The target is the penicillinase repressor: MAFNLRFRFSPTKDGLVKVLGPLETEIMQILWQEGSSTVKKVHRKLAQQRDIAYTTVMTTMSRLADKGVLNRERDGLAYVYTPVISEDEFVNLVVRQVLDGLLDDYSDTAISYMVDYLAKNNPAELRRLQREISQRLNGTK

The starting nanobody, numbered sequentially along the chain, was: QLQLVESGGGLVQAGGSMRLSCAASRNIRYSVAGWHRQAPGKQRELVAKIAAGTLFYADSVKGRFTISRDNTKNTVYLQMNSLKVEDTAVYYCAATDLATLALYWGQGTQVTVSS

Predicted starting complex, target first:
Amino acid sequence: MAFNLRFRFSPTKDGLVKVLGPLETEIMQILWQEGSSTVKKVHRKLAQQRDIAYTTVMTTMSRLADKGVLNRERDGLAYVYTPVISEDEFVNLVVRQVLDGLLDDYSDTAISYMVDYLAKNNPAELRRLQREISQRLNGTK
Amino acid sequence: QLQLVESGGGLVQAGGSMRLSCAASRNIRYSVAGWHRQAPGKQRELVAKIAAGTLFYADSVKGRFTISRDNTKNTVYLQMNSLKVEDTAVYYCAATDLATLALYWGQGTQVTVSS
């Protein structure tokens, strides 16, 4: 399953949330599909599609590794880069982090919109949510 | 801004153990968190990192060091066993906010392993 992981959030007052830029997305999609790769192999694949410098790919992969999104290990004379987490887990972590932030700071607004959206677009799911809420309120402390 | 504060460093004899702690100023449960170290005259190197349930260790510390996270305390730990003189370094905590890809560093804590 491949997502377009490019999110551009521009809250009018809180700044930007940016997950991946265009090149970072292309590189991560190659690495998630292949499991691991080298700068040379990633560059070769990208260069088949467009004009891109080897040093640009190398710098971007190094930055992703520095930020902990990629792990790198030496295999002979070259580094092999491996995604630290799967694409699905990456998306899941980002979504959870954004939702935590919204619920921590804007819970009334976020909850109200979700209820209105479900009531308008999926009333059966709203009834399911009501049952889940009741179950959790009856759970242990 | 996310602030990271390391503690637990100090002097320890070779063969000993030490636990480092990294307290985060806010929730980091969905972040990539890790420990790096810099020995005198050397480049900063990755020691360990944790992302979700996935753990990574540098070859030089595998089997001796364990990274863990307590999400209720917003704290990342590095348990260091069977310490060697070569482990002497300043240890830095790092965390990457995946929603922004912002990388944050602590100020570092000195670990000195004496023979």

All structures and binding effects described here were predicted computationally, and none was measured in an experiment.

The first variant swapped the binder's Tyr30 to Asp in CDR1, where the tyrosine lay against Leu93, Arg96, Gln97 and Asp100 on a target helix. This was predicted to weaken binding, and the starting design remained the baseline. No reliable bound structure emerged. Aspartate probably covered too little of the helix, and it would also bring a negative charge near the target's Asp100.

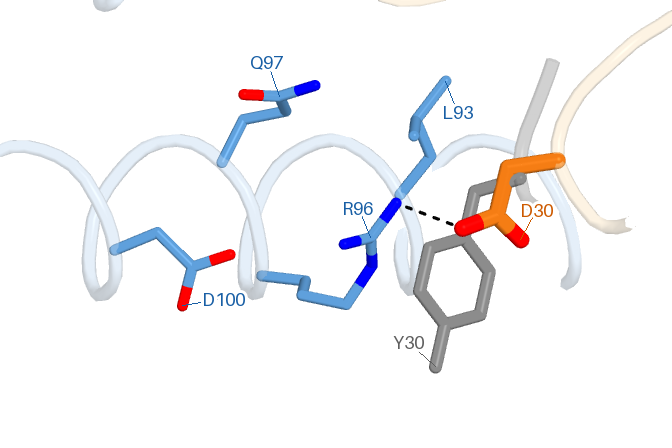
Tyr30 to Asp, with the old side chain in gray, the new one in orange, and target residues Leu93, Arg96, Gln97 and Asp100 in blue. Only one of the repeated predictions is pictured each time, with dashes for its possible hydrogen bonds; only those that persist from model to model count as bonds in the text.

Next came two CDR3 swaps, Ala99 to Val and Leu101 to Phe. The alanine only grazed the target's Val19, Val94, Gln97 and Val98, while the leucine rested on its Val19 and Leu20. The pair was predicted to strengthen binding and became the baseline. Val99 settled against target Val94, Gln97 and Val98. Phe101 met target Leu20, Leu64, Lys67 and Val69, with its backbone hydrogen-bonded to Lys67, although the binder's Lys49 lost its packing on target Asn71. Better filling of a largely hydrophobic surface was the likely reason, but neither swap could be credited alone.

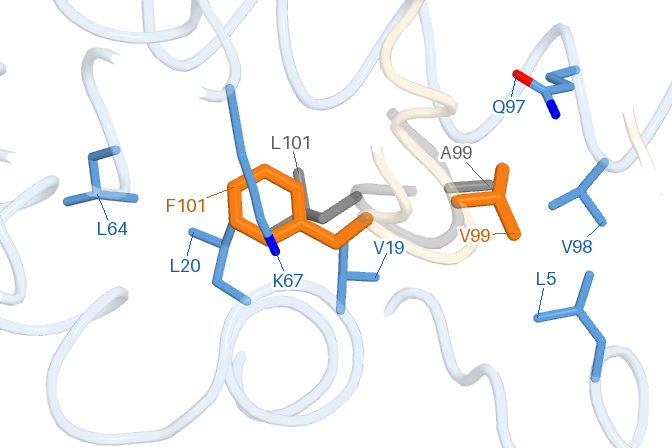
Ala99 to Val and Leu101 to Phe among target residues Val19, Leu20, Leu64, Lys67, Gln97 and Val98.

Leu98 to Asp changed a CDR3 residue that sat against the target's Phe90 and Leu93. It was predicted to be strongly deleterious, so leucine stayed. The variant could not be placed on the target with confidence, plausibly because burying a carboxylate against nonpolar side chains strips away its water without offering a partner in return.

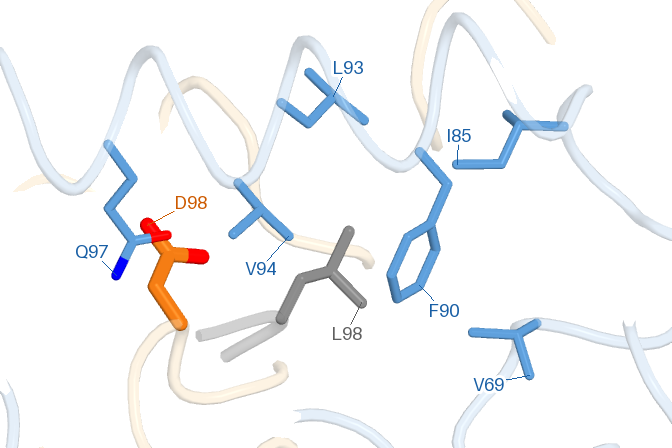
Leu98 to Asp, overlaid on the baseline pose, with target residues including Phe90, Leu93 and Val94.

In CDR2, Phe56 to Tyr added a hydroxyl to a ring that touched the target's Asn71 and Val84. The predicted effect was neutral, and the swap was not kept. Tyrosine held on to Asn71 but no longer packed against Val84, suggesting that this particular contact mattered little.

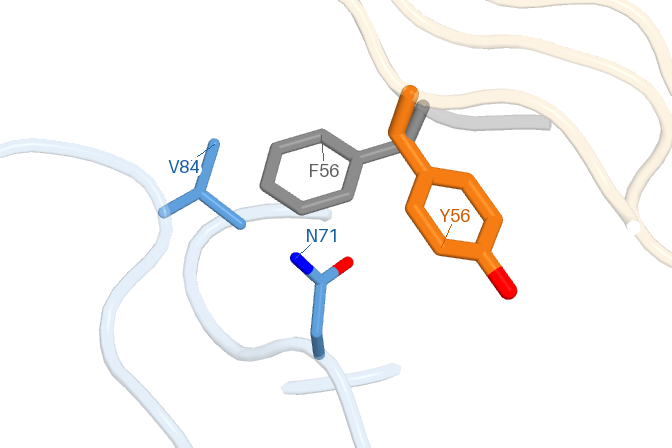
Phe56 to Tyr beside target residues Asn71 and Val84.

Phe101 to Met replaced the CDR3 ring that contacted the target's Leu20, Leu64, Lys67 and Val69. This was predicted to be beneficial and was carried forward. Methionine gave up Leu64 but reached target Val19 and Phe90, keeping the other contacts and the hydrogen bond from its backbone to Lys67. A flexible nonpolar chain may have followed this uneven surface better than a rigid ring.

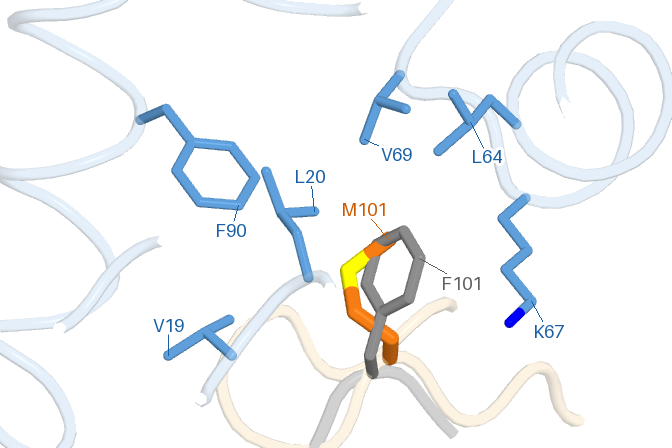
Phe101 to Met with target residues Val19, Leu20, Leu64, Lys67, Val69 and Phe90.

Another variant combined Phe56 to Tyr with Leu103 to Gln in CDR3. The phenylalanine lay on target Asn71 and Val84, and the leucine just brushed target Asp66 and Lys67. Together they were predicted to be neutral, leaving the baseline unchanged. Tyr56 touched target Asn71 and Glu73 and hydrogen-bonded to the latter, Gln103 bonded to the backbone of Asp66, and the binder's Met101 lost contact with target Phe90. The new hydrogen bonds may have done little more than replace bonds to water.

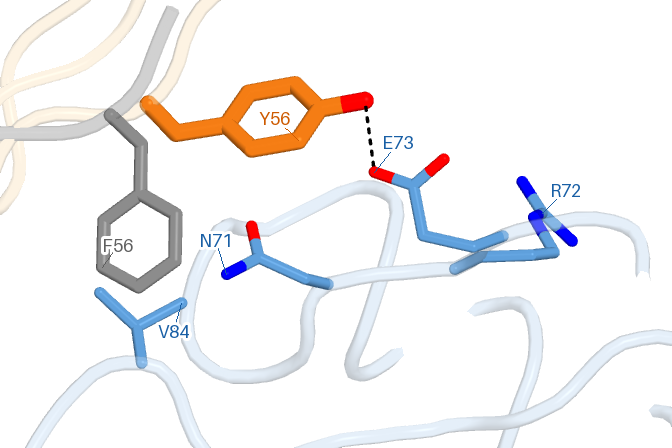
Phe56 to Tyr near target residues Asn71, Arg72, Glu73 and Val84.

Ala51 to Leu and Phe56 to Ser were then made together in CDR2. The alanine scarcely reached the target's Val84 and Ile85, while the phenylalanine leaned on its Asn71 and Val84. This variant was predicted to strengthen binding and became the baseline. Leu51 packed against target Val84, Ile85 and Leu93, and Ser56 hydrogen-bonded to Asn71, while the binder's Met101 lost its contact with target Phe90. The gain could have come from covering the hydrophobic patch, from giving the asparagine a polar partner, or from both.

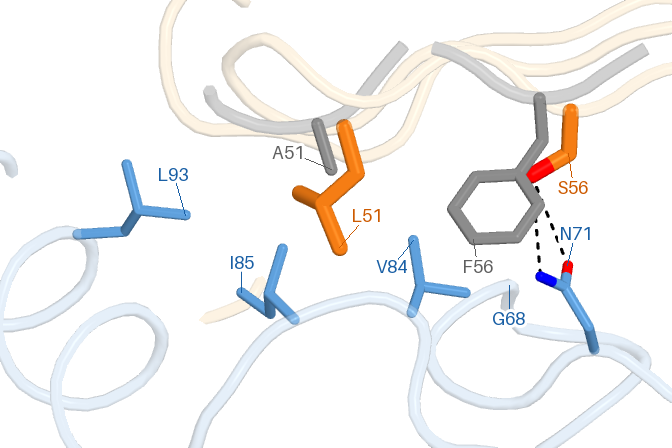
Ala51 to Leu and Phe56 to Ser with target residues Asn71, Val84, Ile85 and Leu93.

On that background, Tyr30 to Glu was paired with Leu103 to Trp. The tyrosine covered target Leu93, Arg96, Gln97 and Asp100 and by now also hydrogen-bonded to Asp100, whereas the leucine hardly touched target Asp66 and Lys67. The combination was predicted to weaken binding greatly and was dropped. There was no dependable pose to inspect. Trading the ring for an acid near Asp100 echoed the earlier aspartate result, though the bulky tryptophan may have contributed.

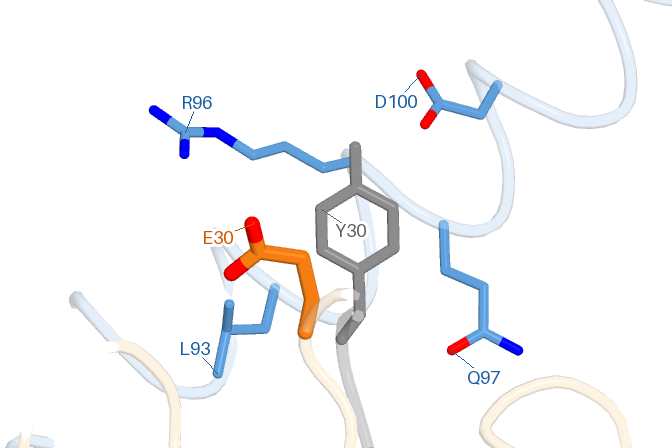
Tyr30 to Glu, overlaid on the baseline pose, beside target residues Leu93, Arg96, Gln97 and Asp100.

The following variant carried Arg29 to Ser in CDR1 and Leu51 to His. The arginine formed a salt bridge with target Asp100, and the leucine covered target Val84, Ile85 and Leu93. It was predicted to be strongly deleterious, so both original residues stayed. Its binding mode was uncertain. Serine cannot make the salt bridge, and histidine is rather polar for that patch, so either could have been responsible.

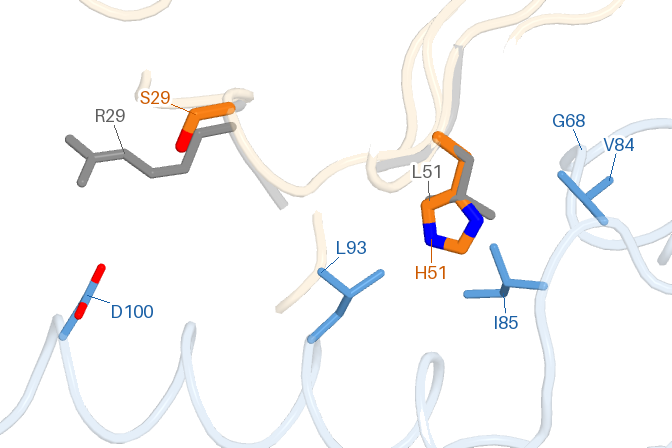
Arg29 to Ser and Leu51 to His, overlaid on the baseline pose, with target residues Val84, Ile85, Leu93 and Asp100.

Met101 to Leu was tried alongside Leu103 to Gln. The methionine spanned the target's Val19, Leu20, Lys67 and Val69, while Leu103 sat at the fringe of target Asp66 and Lys67. These swaps were predicted to weaken binding and were not adopted. Leu101 kept the backbone hydrogen bond but packed only against Leu20, and Gln103 touched Lys67 and bonded to the backbone of Asp66. Since Gln103 had appeared in a neutral variant, reduced packing at 101 seemed the likelier cause, though it was not isolated.

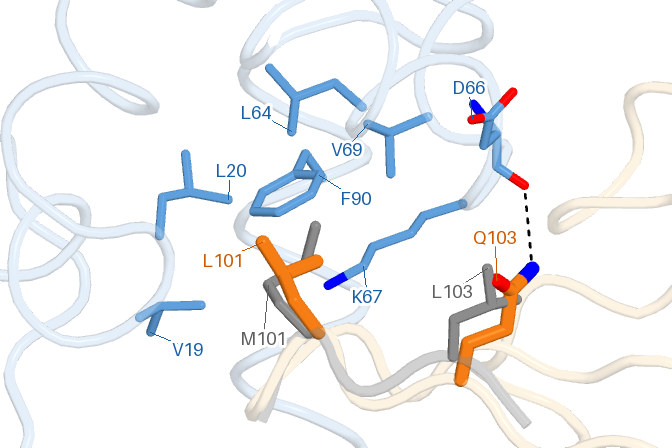
Met101 to Leu and Leu103 to Gln with target residues Val19, Leu20, Asp66, Lys67 and Val69.

Tyr30 to Pro replaced the ring lying along the target helix from Leu93 to Asp100. Predicted binding weakened sharply, and tyrosine was retained. Proline reached only target Leu93 and Gln97, and the binder's Arg29 lost its salt bridge to Asp100, although its Leu103 gained a contact with target Asp66. Besides being smaller, proline restricts the backbone, which may have disturbed its neighbor.

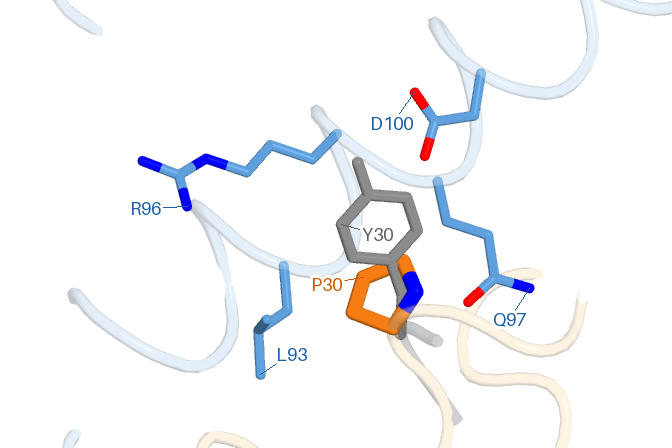
Tyr30 to Pro against target residues Leu93, Arg96, Gln97 and Asp100.

Leu51 to Gln came with Thr96 to Leu in CDR3. Leu51 occupied the target's Val84, Ile85 and Leu93 patch, and the threonine both touched target Lys67 and hydrogen-bonded to its backbone. The pair was predicted to be highly deleterious and was set aside. No trustworthy complex was obtained. An amide on a hydrophobic patch and the loss of the threonine hydroxyl were both plausible costs.

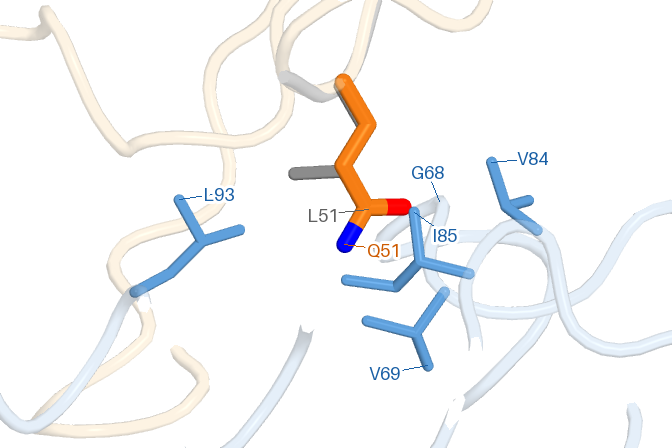
Leu51 to Gln, overlaid on the baseline pose, near target residues Val84, Ile85 and Leu93.

Leu51 to Arg changed only the residue facing target Val84, Ile85 and Leu93. It was predicted to weaken binding severely, so the baseline stood. Although the new contacts could not be reliably assigned, this single swap showed that the position mattered in its own right, probably because a charged group is costly to bury against nonpolar side chains.

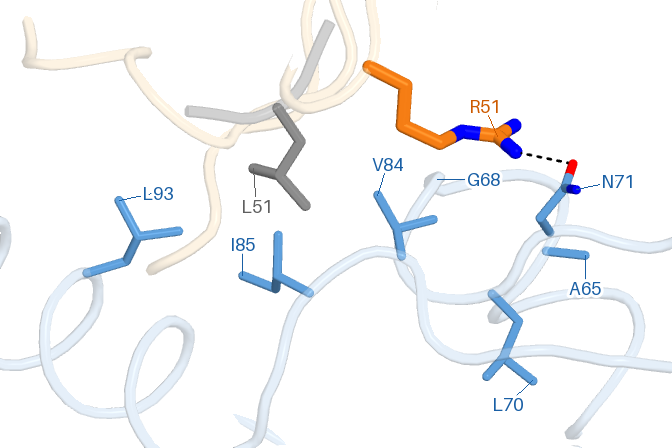
Leu51 to Arg with target residues including Asn71, Val84, Ile85 and Leu93.

Tyr30 to Val and Thr96 to Tyr altered the ring on the target's Leu93 to Asp100 stretch and the residue bonded to the backbone of its Lys67. The prediction was strongly deleterious, and neither was kept. With no convincing pose, the cause remained open: valine may have been too short to cover the helix, and tyrosine too large for the threonine's place.

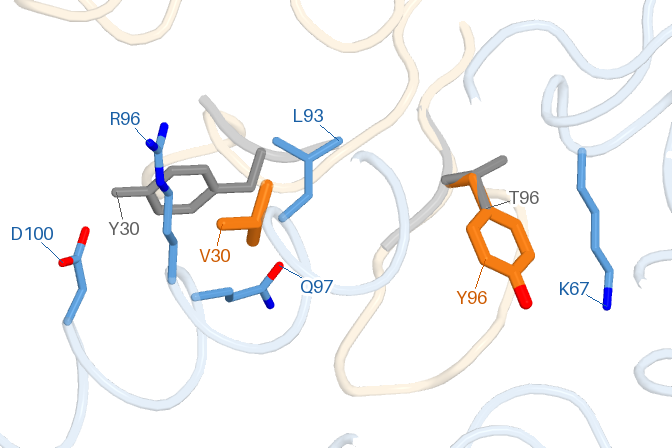
Tyr30 to Val and Thr96 to Tyr, overlaid on the baseline pose, with target residues Lys67, Leu93, Arg96, Gln97 and Asp100.

Tyr30 to Trp was combined with Thr54 to Ile in CDR2. The tyrosine contacted target Leu93, Arg96, Gln97 and Asp100, and the threonine rested on target Val84. This variant was predicted to be neutral and did not replace the baseline. Trp30 reproduced the tyrosine's contacts, including the hydrogen bond to Asp100, and Ile54 still touched Val84. Another large aromatic with a hydrogen-bond donor could apparently do the same job.

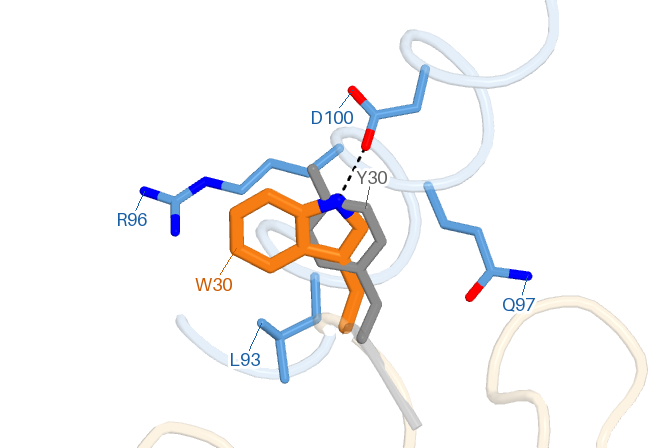
Tyr30 to Trp beside target residues Leu93, Arg96, Gln97 and Asp100.

Leu51 to Phe and Leu103 to Phe replaced one leucine seated on target Val84, Ile85 and Leu93 and another that skimmed target Asp66 and Lys67. They were predicted to weaken binding, and both leucines stayed. Phe51 added target Val69 and Phe90 to the existing contacts, Phe103 packed against Lys67, and the binder's Leu98 gained target Val94. However, binder residues Ala52 and Met101 lost target Leu93 and Val19, respectively, and Ser56 lost its hydrogen bond to target Asn71. The larger rings may have made room for themselves at the expense of the surrounding fit.

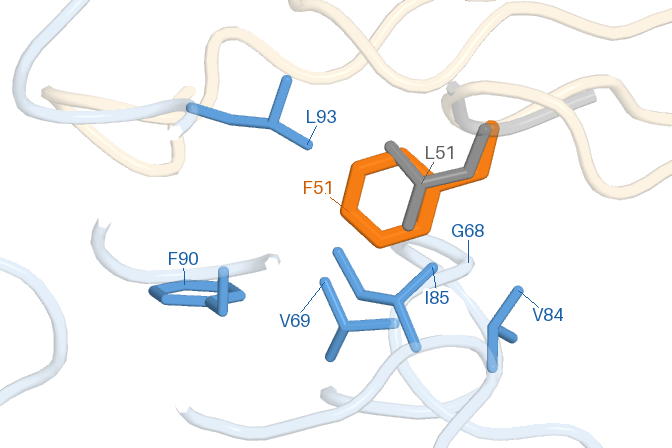
Leu51 to Phe among target residues Val69, Val84, Ile85, Phe90 and Leu93.

Val32 to Asn in CDR1 was tested with Thr96 to Gln. The valine lay against target Gly68, and the threonine touched the adjacent Lys67 and bonded to its backbone. Predicted binding was much weaker, and the variant was discarded. No reliable pose was found. Both replacements may have been too bulky or polar for such a close approach to the target's backbone, but their effects could not be separated.

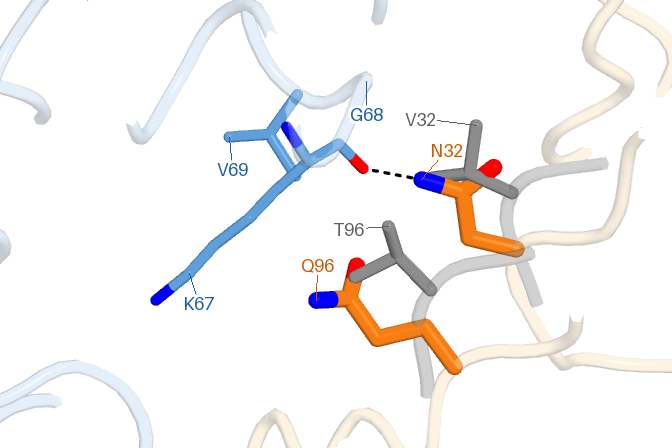
Val32 to Asn and Thr96 to Gln near target residues Lys67, Gly68 and Val69.

The best design overall differed from the start by Ala51 to Leu, Phe56 to Ser, Ala99 to Val and Leu101 to Met, and was predicted to bind far more strongly. Its sequence was: QLQLVESGGGLVQAGGSMRLSCAASRNIRYSVAGWHRQAPGKQRELVAKILAGTLSYADSVKGRFTISRDNTKNTVYLQMNSLKVEDTAVYYCAATDLVTMALYWGQGTQVTVSS

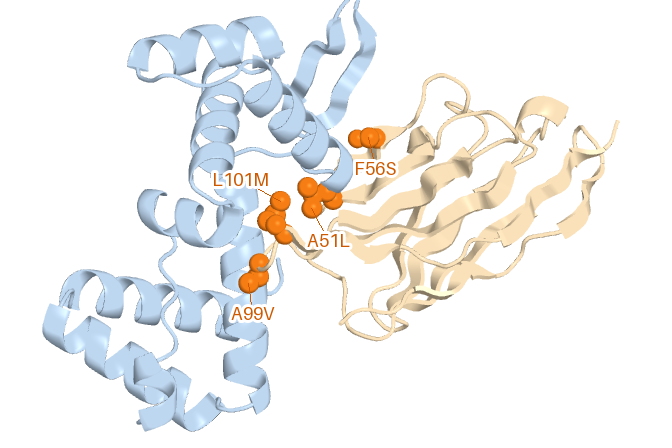
The whole final complex, with the target in pale blue, the binder in pale orange and the side chains that differ from the start as orange spheres.

For this target, the predictions favored nonpolar side chains sized to fit its hydrophobic surface: binder Leu51 on target Val84, Ile85 and Leu93, Leu98 on target Phe90 and Leu93, Val99 on target Val94 and Val98, and a flexible Met101 across target Val19, Leu20 and Val69. Binder position 30 did best with a large aromatic able to hydrogen-bond to target Asp100. Around this core, the favored design paired its Arg29 with target Asp100, its Ser56 with target Asn71 and its Thr96 with the backbone of target Lys67, although none of these was tested alone. The predictions argued against acids or proline at 30, charged or polar groups at 51, an acid at 98, and extra bulk that disturbs neighboring contacts.